User: The target is a cupin type-2 domain-containing protein from Solirubrobacterales.

Target sequence: MHDLWLPGGVRTEIRLTGEDTAGAFTLLVDEAPPGWELPPHRHLVESETIHVTGGTMWLALGGEDERMEVPAGSTVHLPPGLLHAGGTAGDEPLERVVIFSPAGIEEFFAAIGQESQDAQIDGPELLRLAGEYGWEFS

Starting binder, the initial reference: SIRRLLRRTVRELLRRGWDVSIDFTADPEARKRAVEKIFPEALSILLKPGTSLEEVLERIRARPRPGRAFVFVDWRLVQ

Folding the sequences together gives this model.
Amino acid sequence: MHDLWLPGGVRTEIRLTGEDTAGAFTLLVDEAPPGWELPPHRHLVESETIHVTGGTMWLALGGEDERMEVPAGSTVHLPPGLLHAGGTAGDEPLERVVIFSPAGIEEFFAAIGQESQDAQIDGPELLRLAGEYGWEFS
Amino acid sequence: SIRRLLRRTVRELLRRGWDVSIDFTADPEARKRAVEKIFPEALSILLKPGTSLEEVLERIRARPRPGRAFVFVDWRLVQ
Repeated sequence: MHDLWLPGGVRTEIRLTGEDTAGAFTLLVDEAPPGWELPPHRHLVESETIHVTGGTMWLALGGEDERMEVPAGSTVHLPPGLLHAGGTAGDEPLERVVIFSPAGIEEFFAAIGQESQDAQIDGPELLRLAGEYGWEFS
Repeated sequence: SIRRLLRRTVRELLRRGWDVSIDFTADPEARKRAVEKIFPEALSILLKPGTSLEEVLERIRARPRPGRAFVFVDWRLVQ
């Protein structure tokens, strides 16, 4: 298991790597604090499947401001190319199991992640790395 | 709009206690068929232009107990 802190204070544990799955998928568990959000983006390579295990996630599609809530027990599958934004809804931490397929996202997360909760990444560097790993921010 | 239909469908399912899986896919009809083979007892709902919310709600209400629900949408309709 690899513990990483992603931007916004998200604690991320990679449970299965591409090496473990013969390249088929990466499986991680994460926890995001209240107030966390990821602005509109799309993954050009991977699909993302999210199963919420605690708290509630909000999700917005196609650059729209309208949000839908995805509480614990619910699942969302997001294909490559779909523009979406999401974050922690309400005052409880958001806990999730996330699968990216095919594998490889762990290399992007290792590049932007930190071993300390307080670590920061330079915004232009984040965008450059995102581009190298097939993420587009709007 | 399809986004509004999706939000209202998911909200109603959640309000009634369903475990909801939302699948944004390029071929929702094929995904629905595959899921129905694996989970024949699940409530599988395909949302597309022209889908009646009232008919969707009637299907939800017709189930005597909540269980596993799958909602399929062509991802290009929400992009």

Reply: All structures and binding effects here are predictions from computer-modelled interfaces, not measurements.

User: The first mutant combines R7E, D19E and F24L. In the binder, Arg7 lies against the target's Glu66 and Met68, Asp19 grazes its Gly73, and Phe24 nestles among its Leu61, Val76, Leu78, Pro79 and Leu82. What happens?

Reply: It scores far below the reference. Leu24 keeps the backbone hydrogen bond to the target's His77, but no longer reaches Val76, Leu78 or Pro79. Glu7 puts a negative charge beside the target's Glu66, while Glu19 still grazes Gly73. Poorer hydrophobic filling and charge repulsion could both contribute.

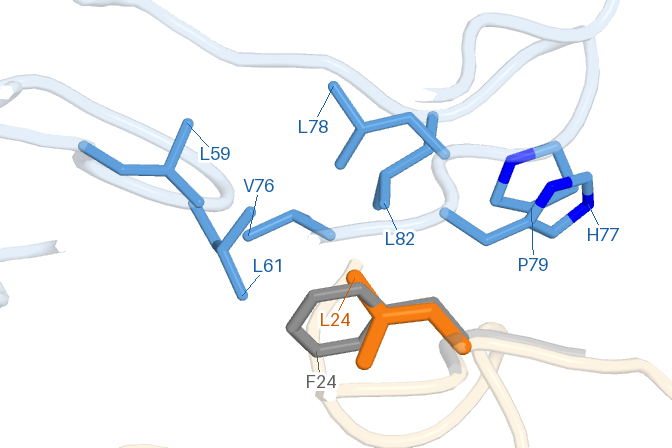
F24L near the target's Leu61, Val76, Leu78, Pro79 and Leu82, with the old side chain gray, the new one orange and target residues blue. These views use one predicted model apiece and draw its polar contacts as dashes; the text counts only contacts that most of the models share.

User: What about R3L, I22H and D23L? Arg3 forms a salt bridge with the target's Glu64. On the binder's first strand, Ile22 touches the target's Val76 and pairs backbones with Thr75 and His77, and Asp23 leans on that histidine.

Reply: Predicted binding is much weaker. Leu3 cannot form the salt bridge, and Leu23 hardly meets His77. His22 keeps the strand pairing and reaches the target's Met68, but its polar ring may suit those greasy neighbours poorly.

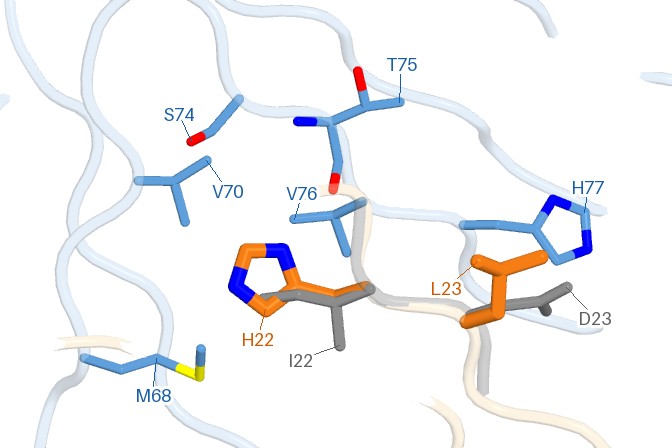
I22H and D23L beside the target's Met68, Thr75, Val76 and His77.

User: And R3K, D19A and Q79F? Arg3 pairs with the target's Glu64, Asp19 skims Gly73, and Gln79, the binder's last residue, brushes the target's Gly62 and Leu82.

Reply: This mutant ranks far lower. Lys3 preserves the salt bridge, and Ala19 and Phe79 make only glancing contact. The binder's Trp75 loses the target's Gly81 and Leu82, so the binder's tail may sit less well.

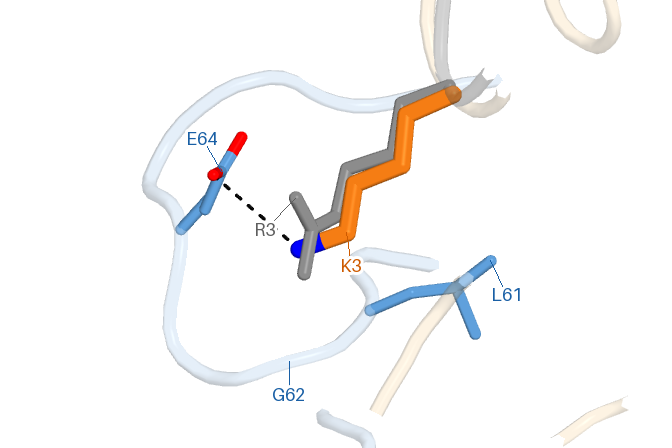
R3K near the target's Leu61, Gly62 and Glu64.

User: Suppose we take R3Q, V10S and Q79R. Val10, on the binder's first helix, rests on the target's Met68, while Arg3 meets Glu64 and Gln79 skims Gly62 and Leu82.

Reply: It underperforms in silico. Gln3 gives up the salt bridge, Ser10 scarcely reaches Met68, and Arg79 makes only light contacts. The binder's Val78 shifts from the target's Leu61 to Leu82. Lost charge pairing and less hydrophobic cover are plausible causes.

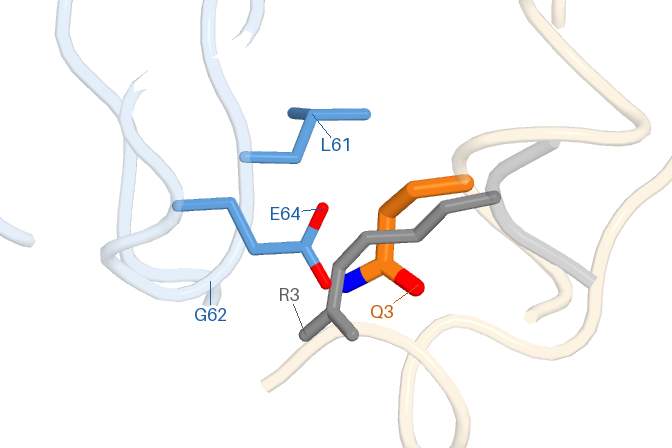
R3Q beside the target's Leu61, Gly62 and Glu64.

User: What does Q79M do alone, given that the glutamine only brushes the target's Gly62 and Leu82?

Reply: The mutant is much less likely to bind, by the model. Met79 brushes the same residues, so the contacts do not explain the drop.

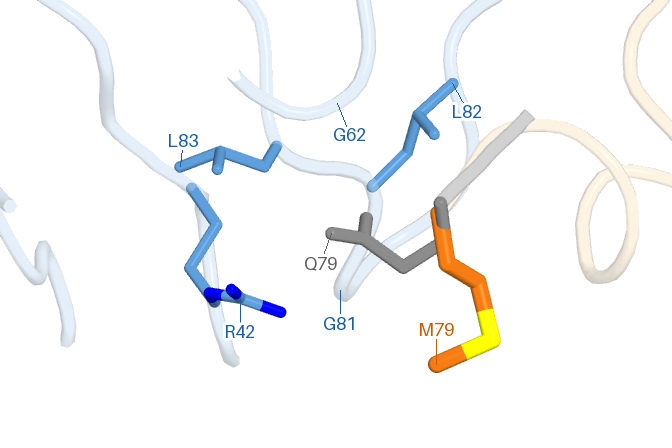
Q79M near the target's Gly62, Leu82 and Leu83.

User: How about R7N, D23I and Q79E? On the target, Arg7 touches Glu66 and Met68, Asp23 touches His77, and Gln79 grazes Gly62 and Leu82.

Reply: Together they score far below the reference. Asn7 keeps Met68 but loses Glu66, Ile23 hardly reaches His77, and Glu79 remains peripheral. Removing a positive charge near the target's acidic loop may hurt, though that swap is not isolated.

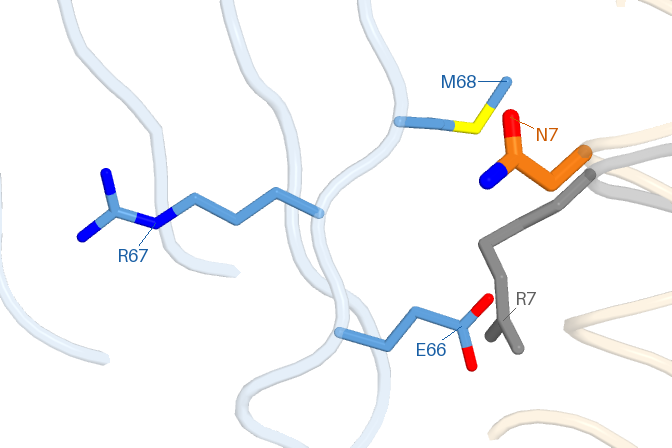
R7N beside the target's Glu66, Arg67 and Met68.

User: Leu14 in the binder's first helix sits against the target's Pro71. How does L14K fare?

Reply: Predicted binding weakens sharply. Lys14 still touches Pro71 and gains a salt bridge with the target's Glu69, but the binder's Arg3 loses its bridge to Glu64, and Asp23 leaves His77. An exposed ion pair probably makes a poor substitute for leucine's nonpolar fit against the proline.

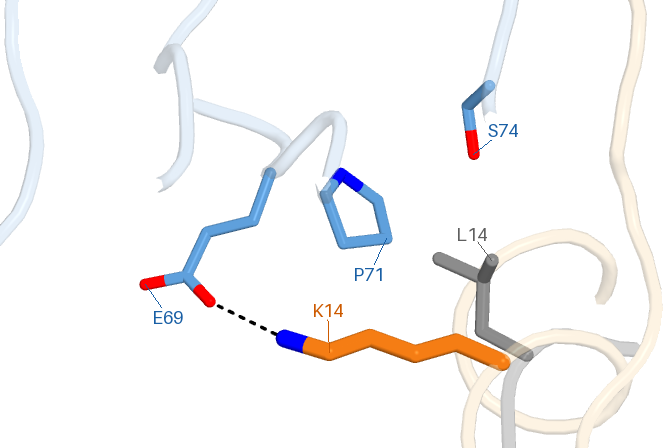
L14K with the target's Glu69, Pro71 and Ser74.

User: Val20, on the binder's first strand, makes a backbone hydrogen bond with the target's Thr75. What follows from V20A?

Reply: It ranks far lower. Ala20 keeps that bond and adds one to the target's Ser74, yet the binder's Ile22 loses Val76. Branched valine favors strand structure more than alanine does, so it may steady this edge.

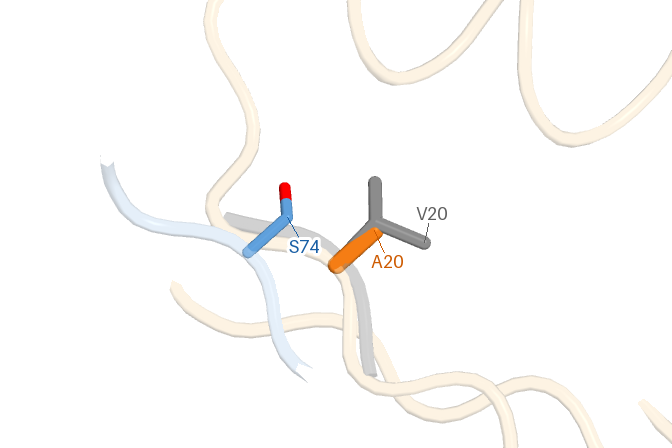
V20A next to the target's Ser74.

User: Its neighbour Ser21 makes only faint contact with the target's Thr75. What about S21R?

Reply: The mutant underperforms badly in silico, and the model cannot place it reliably on the target. A long, charged side chain might disturb the paired strands, but there are no dependable contacts to confirm that.

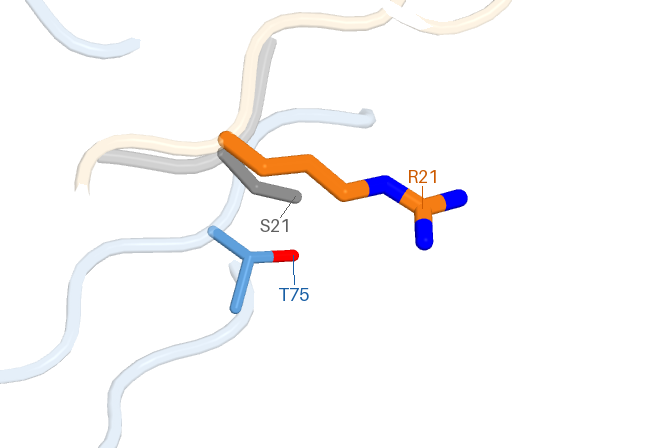
S21R beside the target's Thr75.

User: And Q79Y, replacing the glutamine that skims the target's Gly62 and Leu82?

Reply: It scores well below the reference, a large drop. Tyr79 adds no firm contact, while the binder's Ile22, Asp23 and Trp75 lose the target's Val76, His77 and Gly81, respectively. The bulky ring may unsettle how the binder sits.

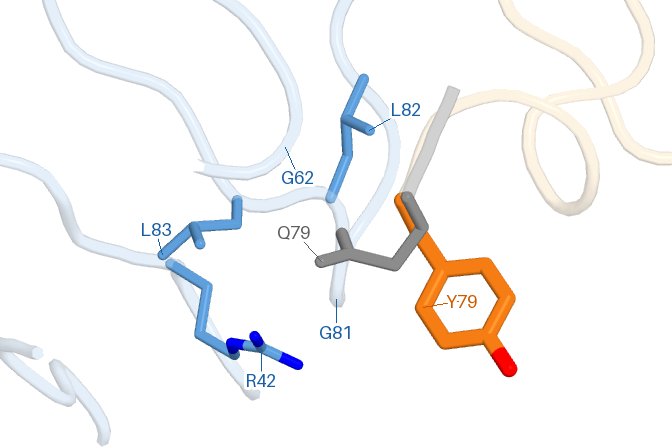
Q79Y near the target's Gly62, Gly81 and Leu82.

User: Consider L6K, L14N and D23E. The original residues rest on the target's Met68, Pro71 and His77, in that order.

Reply: Predicted binding is weaker. Lys6 keeps Met68, reaches the target's Leu61 and forms a salt bridge with Glu64. Asn14 stays on Pro71 and hydrogen-bonds to the backbone of Glu69, and Glu23 retains His77. These polar gains may not repay the loss of the helix's leucines.

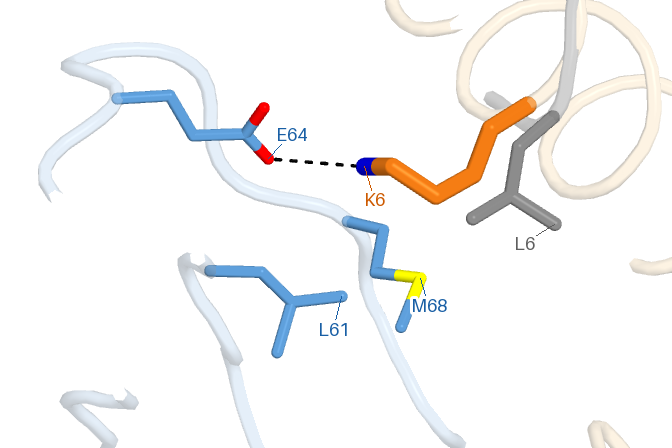
L6K among the target's Leu61, Glu64 and Met68.

User: What does I22N do? Ile22 lies on the target's Val76, with its backbone bonded to Thr75 and His77.

Reply: By the model, binding becomes far less likely, and no trustworthy bound arrangement emerges. Asparagine has the same backbone groups, which suggests that isoleucine's hydrophobic, strand-favoring side chain is what matters.

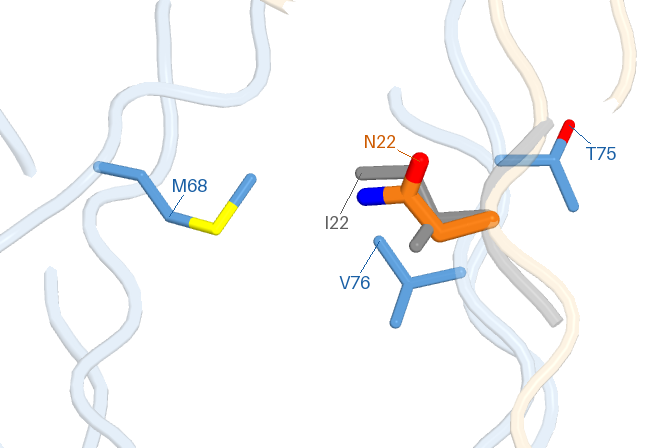
I22N overlaid on the reference pose, with the target's Met68, Thr75 and Val76.

User: F24Y adds a hydroxyl to the ring surrounded by the target's Leu61, Val76, Leu78, Pro79 and Leu82. What is the result?

Reply: It ranks far lower. The binder adopts a different pose, in which Tyr24 touches only Pro79 and Leu82 and loses the backbone bond to the target's His77. The hydrophobic pocket probably cannot accommodate a hydroxyl.

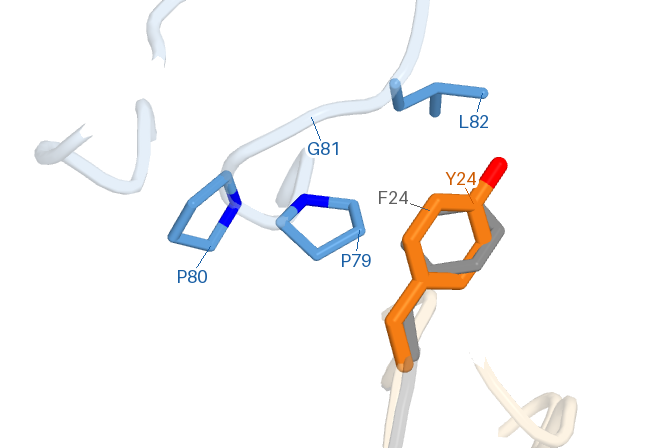
F24Y by the target's Pro79 and Leu82, with the old binder superimposed on the mutant's pose.

User: How do R7Y, L14R and Q79R do together? On the target, Arg7 contacts Glu66 and Met68, Leu14 contacts Pro71, and Gln79 grazes Gly62 and Leu82.

Reply: Predicted binding is far weaker, and the binder's placement is uncertain. Charge at position 14 would echo L14K, though any of the swaps could contribute.

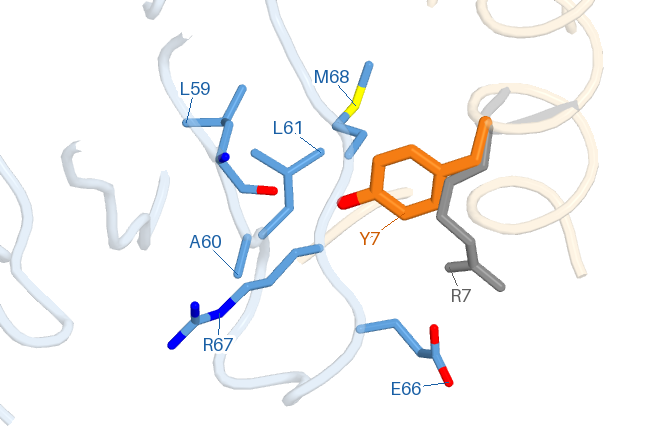
R7Y overlaid on the reference pose, near the target's Leu61, Glu66 and Met68.

User: What about R11K, D19T and I38L? Arg11 and Ile38, in the binder's first and second helices, have no consistent target contact, and Asp19 skims the target's Gly73.

Reply: This mutant outperforms the reference in silico and replaces it, carrying all three swaps forward. Lys11 and Leu38 still make no lasting contact, and Thr19 brushes the target's Gly73 and Ser74. The binder's Arg7 gains a salt bridge with the target's Glu64. Threonine may support the strand better than aspartate, but no single swap can be credited.

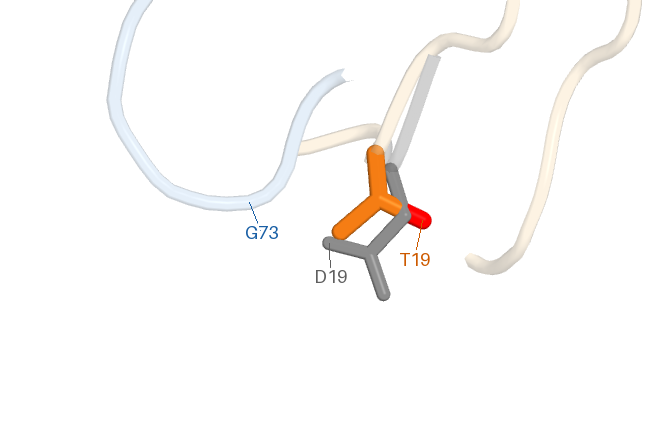
D19T next to the target's Gly73.

User: On that reference, Val78 in the binder's tail touches the target's Leu61. How does V78W compare?

Reply: It scores far lower. Trp78 reaches the target's Leu82 as well as Leu61, but the binder's Trp75 loses Gly81 and Leu82, and Phe24 loses Val76. The large ring seems to crowd its neighbours, and a new salt bridge from the binder's Arg7 to the target's Glu66 does not compensate.

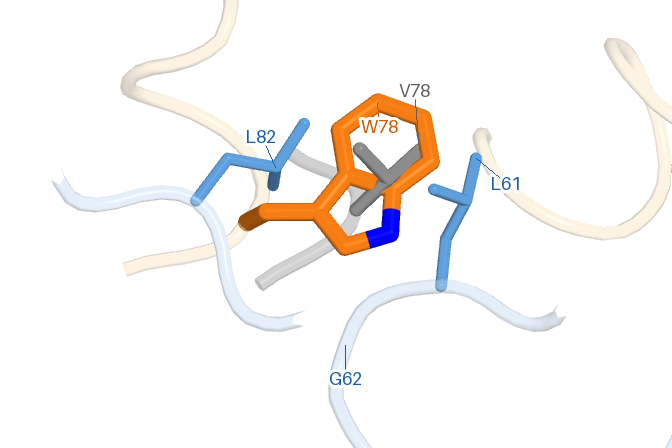
V78W with the target's Leu61, Gly62 and Leu82.

User: And R7E, L14S and I22D? Arg7 now meets the target's Glu64, Glu66 and Met68, Leu14 covers Pro71, and Ile22 lies on Val76 within the paired strands.

Reply: It is far less likely to bind, by the model, which finds no convincing pose. Charge repulsion at position 7 and lost hydrophobic contact at 14 and 22 are all plausible reasons.

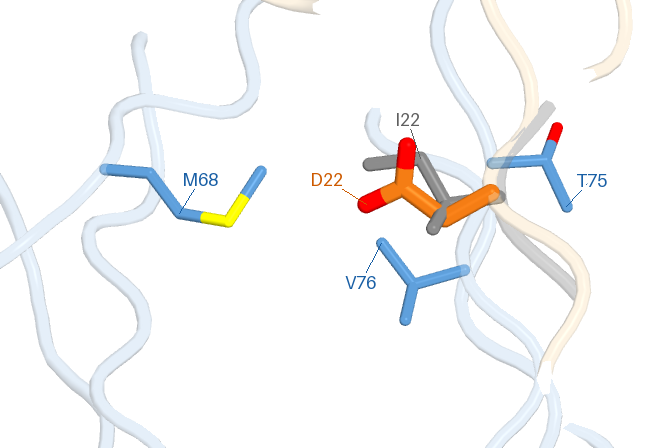
I22D overlaid on the reference pose, beside the target's Met68, Thr75 and Val76.

User: What happens with R3K, L6V and W75M? Arg3 pairs with the target's Glu64, Leu6 touches Met68, and Trp75 spreads over Pro79, Gly81 and Leu82.

Reply: It ranks about level with the reference, which stays. Lys3 trades the salt bridge for a hydrogen bond to the target's Leu61 backbone and contact with Glu66. Val6 keeps Met68, while Met75 holds only Pro79, which the binder's Phe24 loses. These positions seem to allow some give when charge or hydrophobic character is kept.

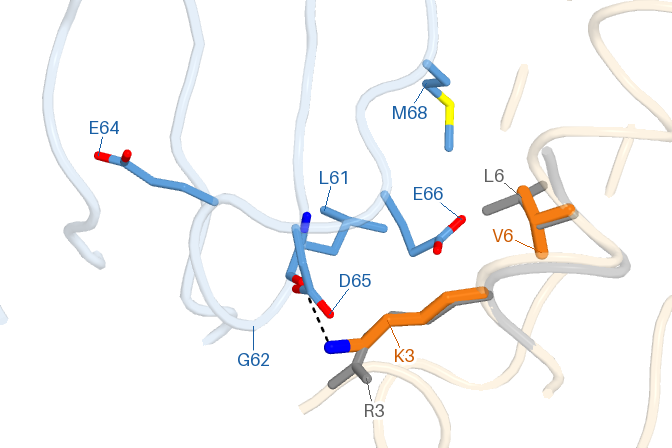
R3K and L6V near the target's Leu61, Glu64, Glu66 and Met68.

User: How does Q79N fare? In this reference, Gln79 grazes the target's Gly62, Gly81 and Leu82.

Reply: Predicted binding is stronger, and the swap is kept. Asn79 settles against Leu82 and hydrogen-bonds to the backbone of the target's Leu83. The shorter side chain probably fits closely against this loop, where the longer ones only skim it.

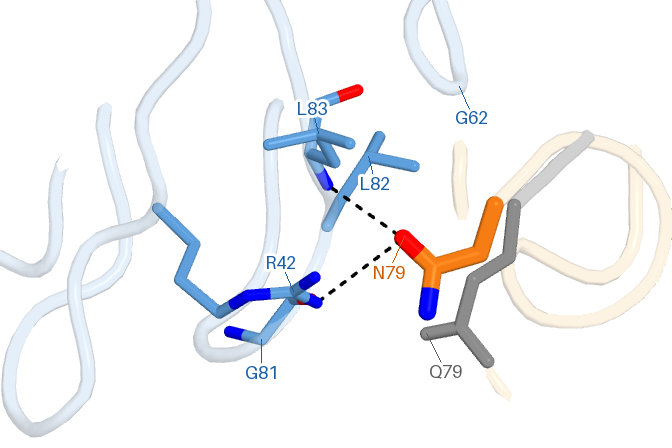
Q79N with the target's Gly81, Leu82 and Leu83.

User: Which design is best overall, and what does this target want?

Reply: The best carries R11K, D19T, I38L and Q79N. It ranks above the start, and its modelled interface is a confident one.

Final binder: SIRRLLRRTVKELLRRGWTVSIDFTADPEARKRAVEKLFPEALSILLKPGTSLEEVLERIRARPRPGRAFVFVDWRLVN

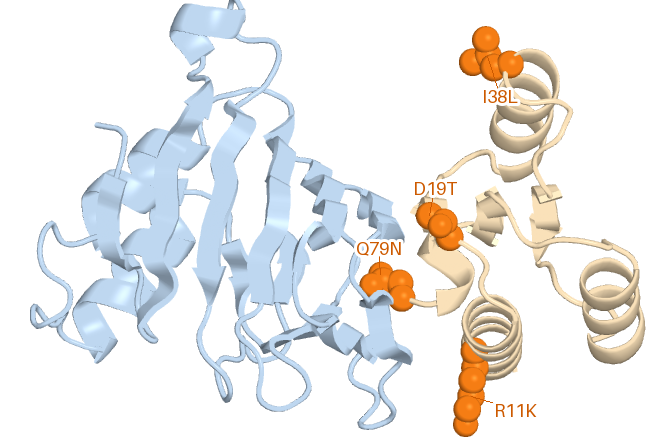
The final complex, with the target pale blue, the binder pale orange and side chains that differ from the start as orange spheres.

The predictions favor a binder strand paired with the target's Thr75 and His77, with branched, hydrophobic Val20 and Ile22, a small Ser21, and Phe24 filling the pocket around the target's Leu61, Val76 and Leu78. On the binder's helix, they favor nonpolar residues at 6, 10 and 14 over the target's Met68 and Pro71, and positive charges at 3 and 7 near its Glu64 and Glu66, though much of that evidence comes from combined swaps. In the tail, they favor tryptophan or perhaps methionine at 75, compact Val78 and short, polar Asn79.

They argue against polar side chains at 14 and 22, tyrosine at 24, negative charge at 7, and bulk at 21, 78 or 79, even when a swap brings a new contact.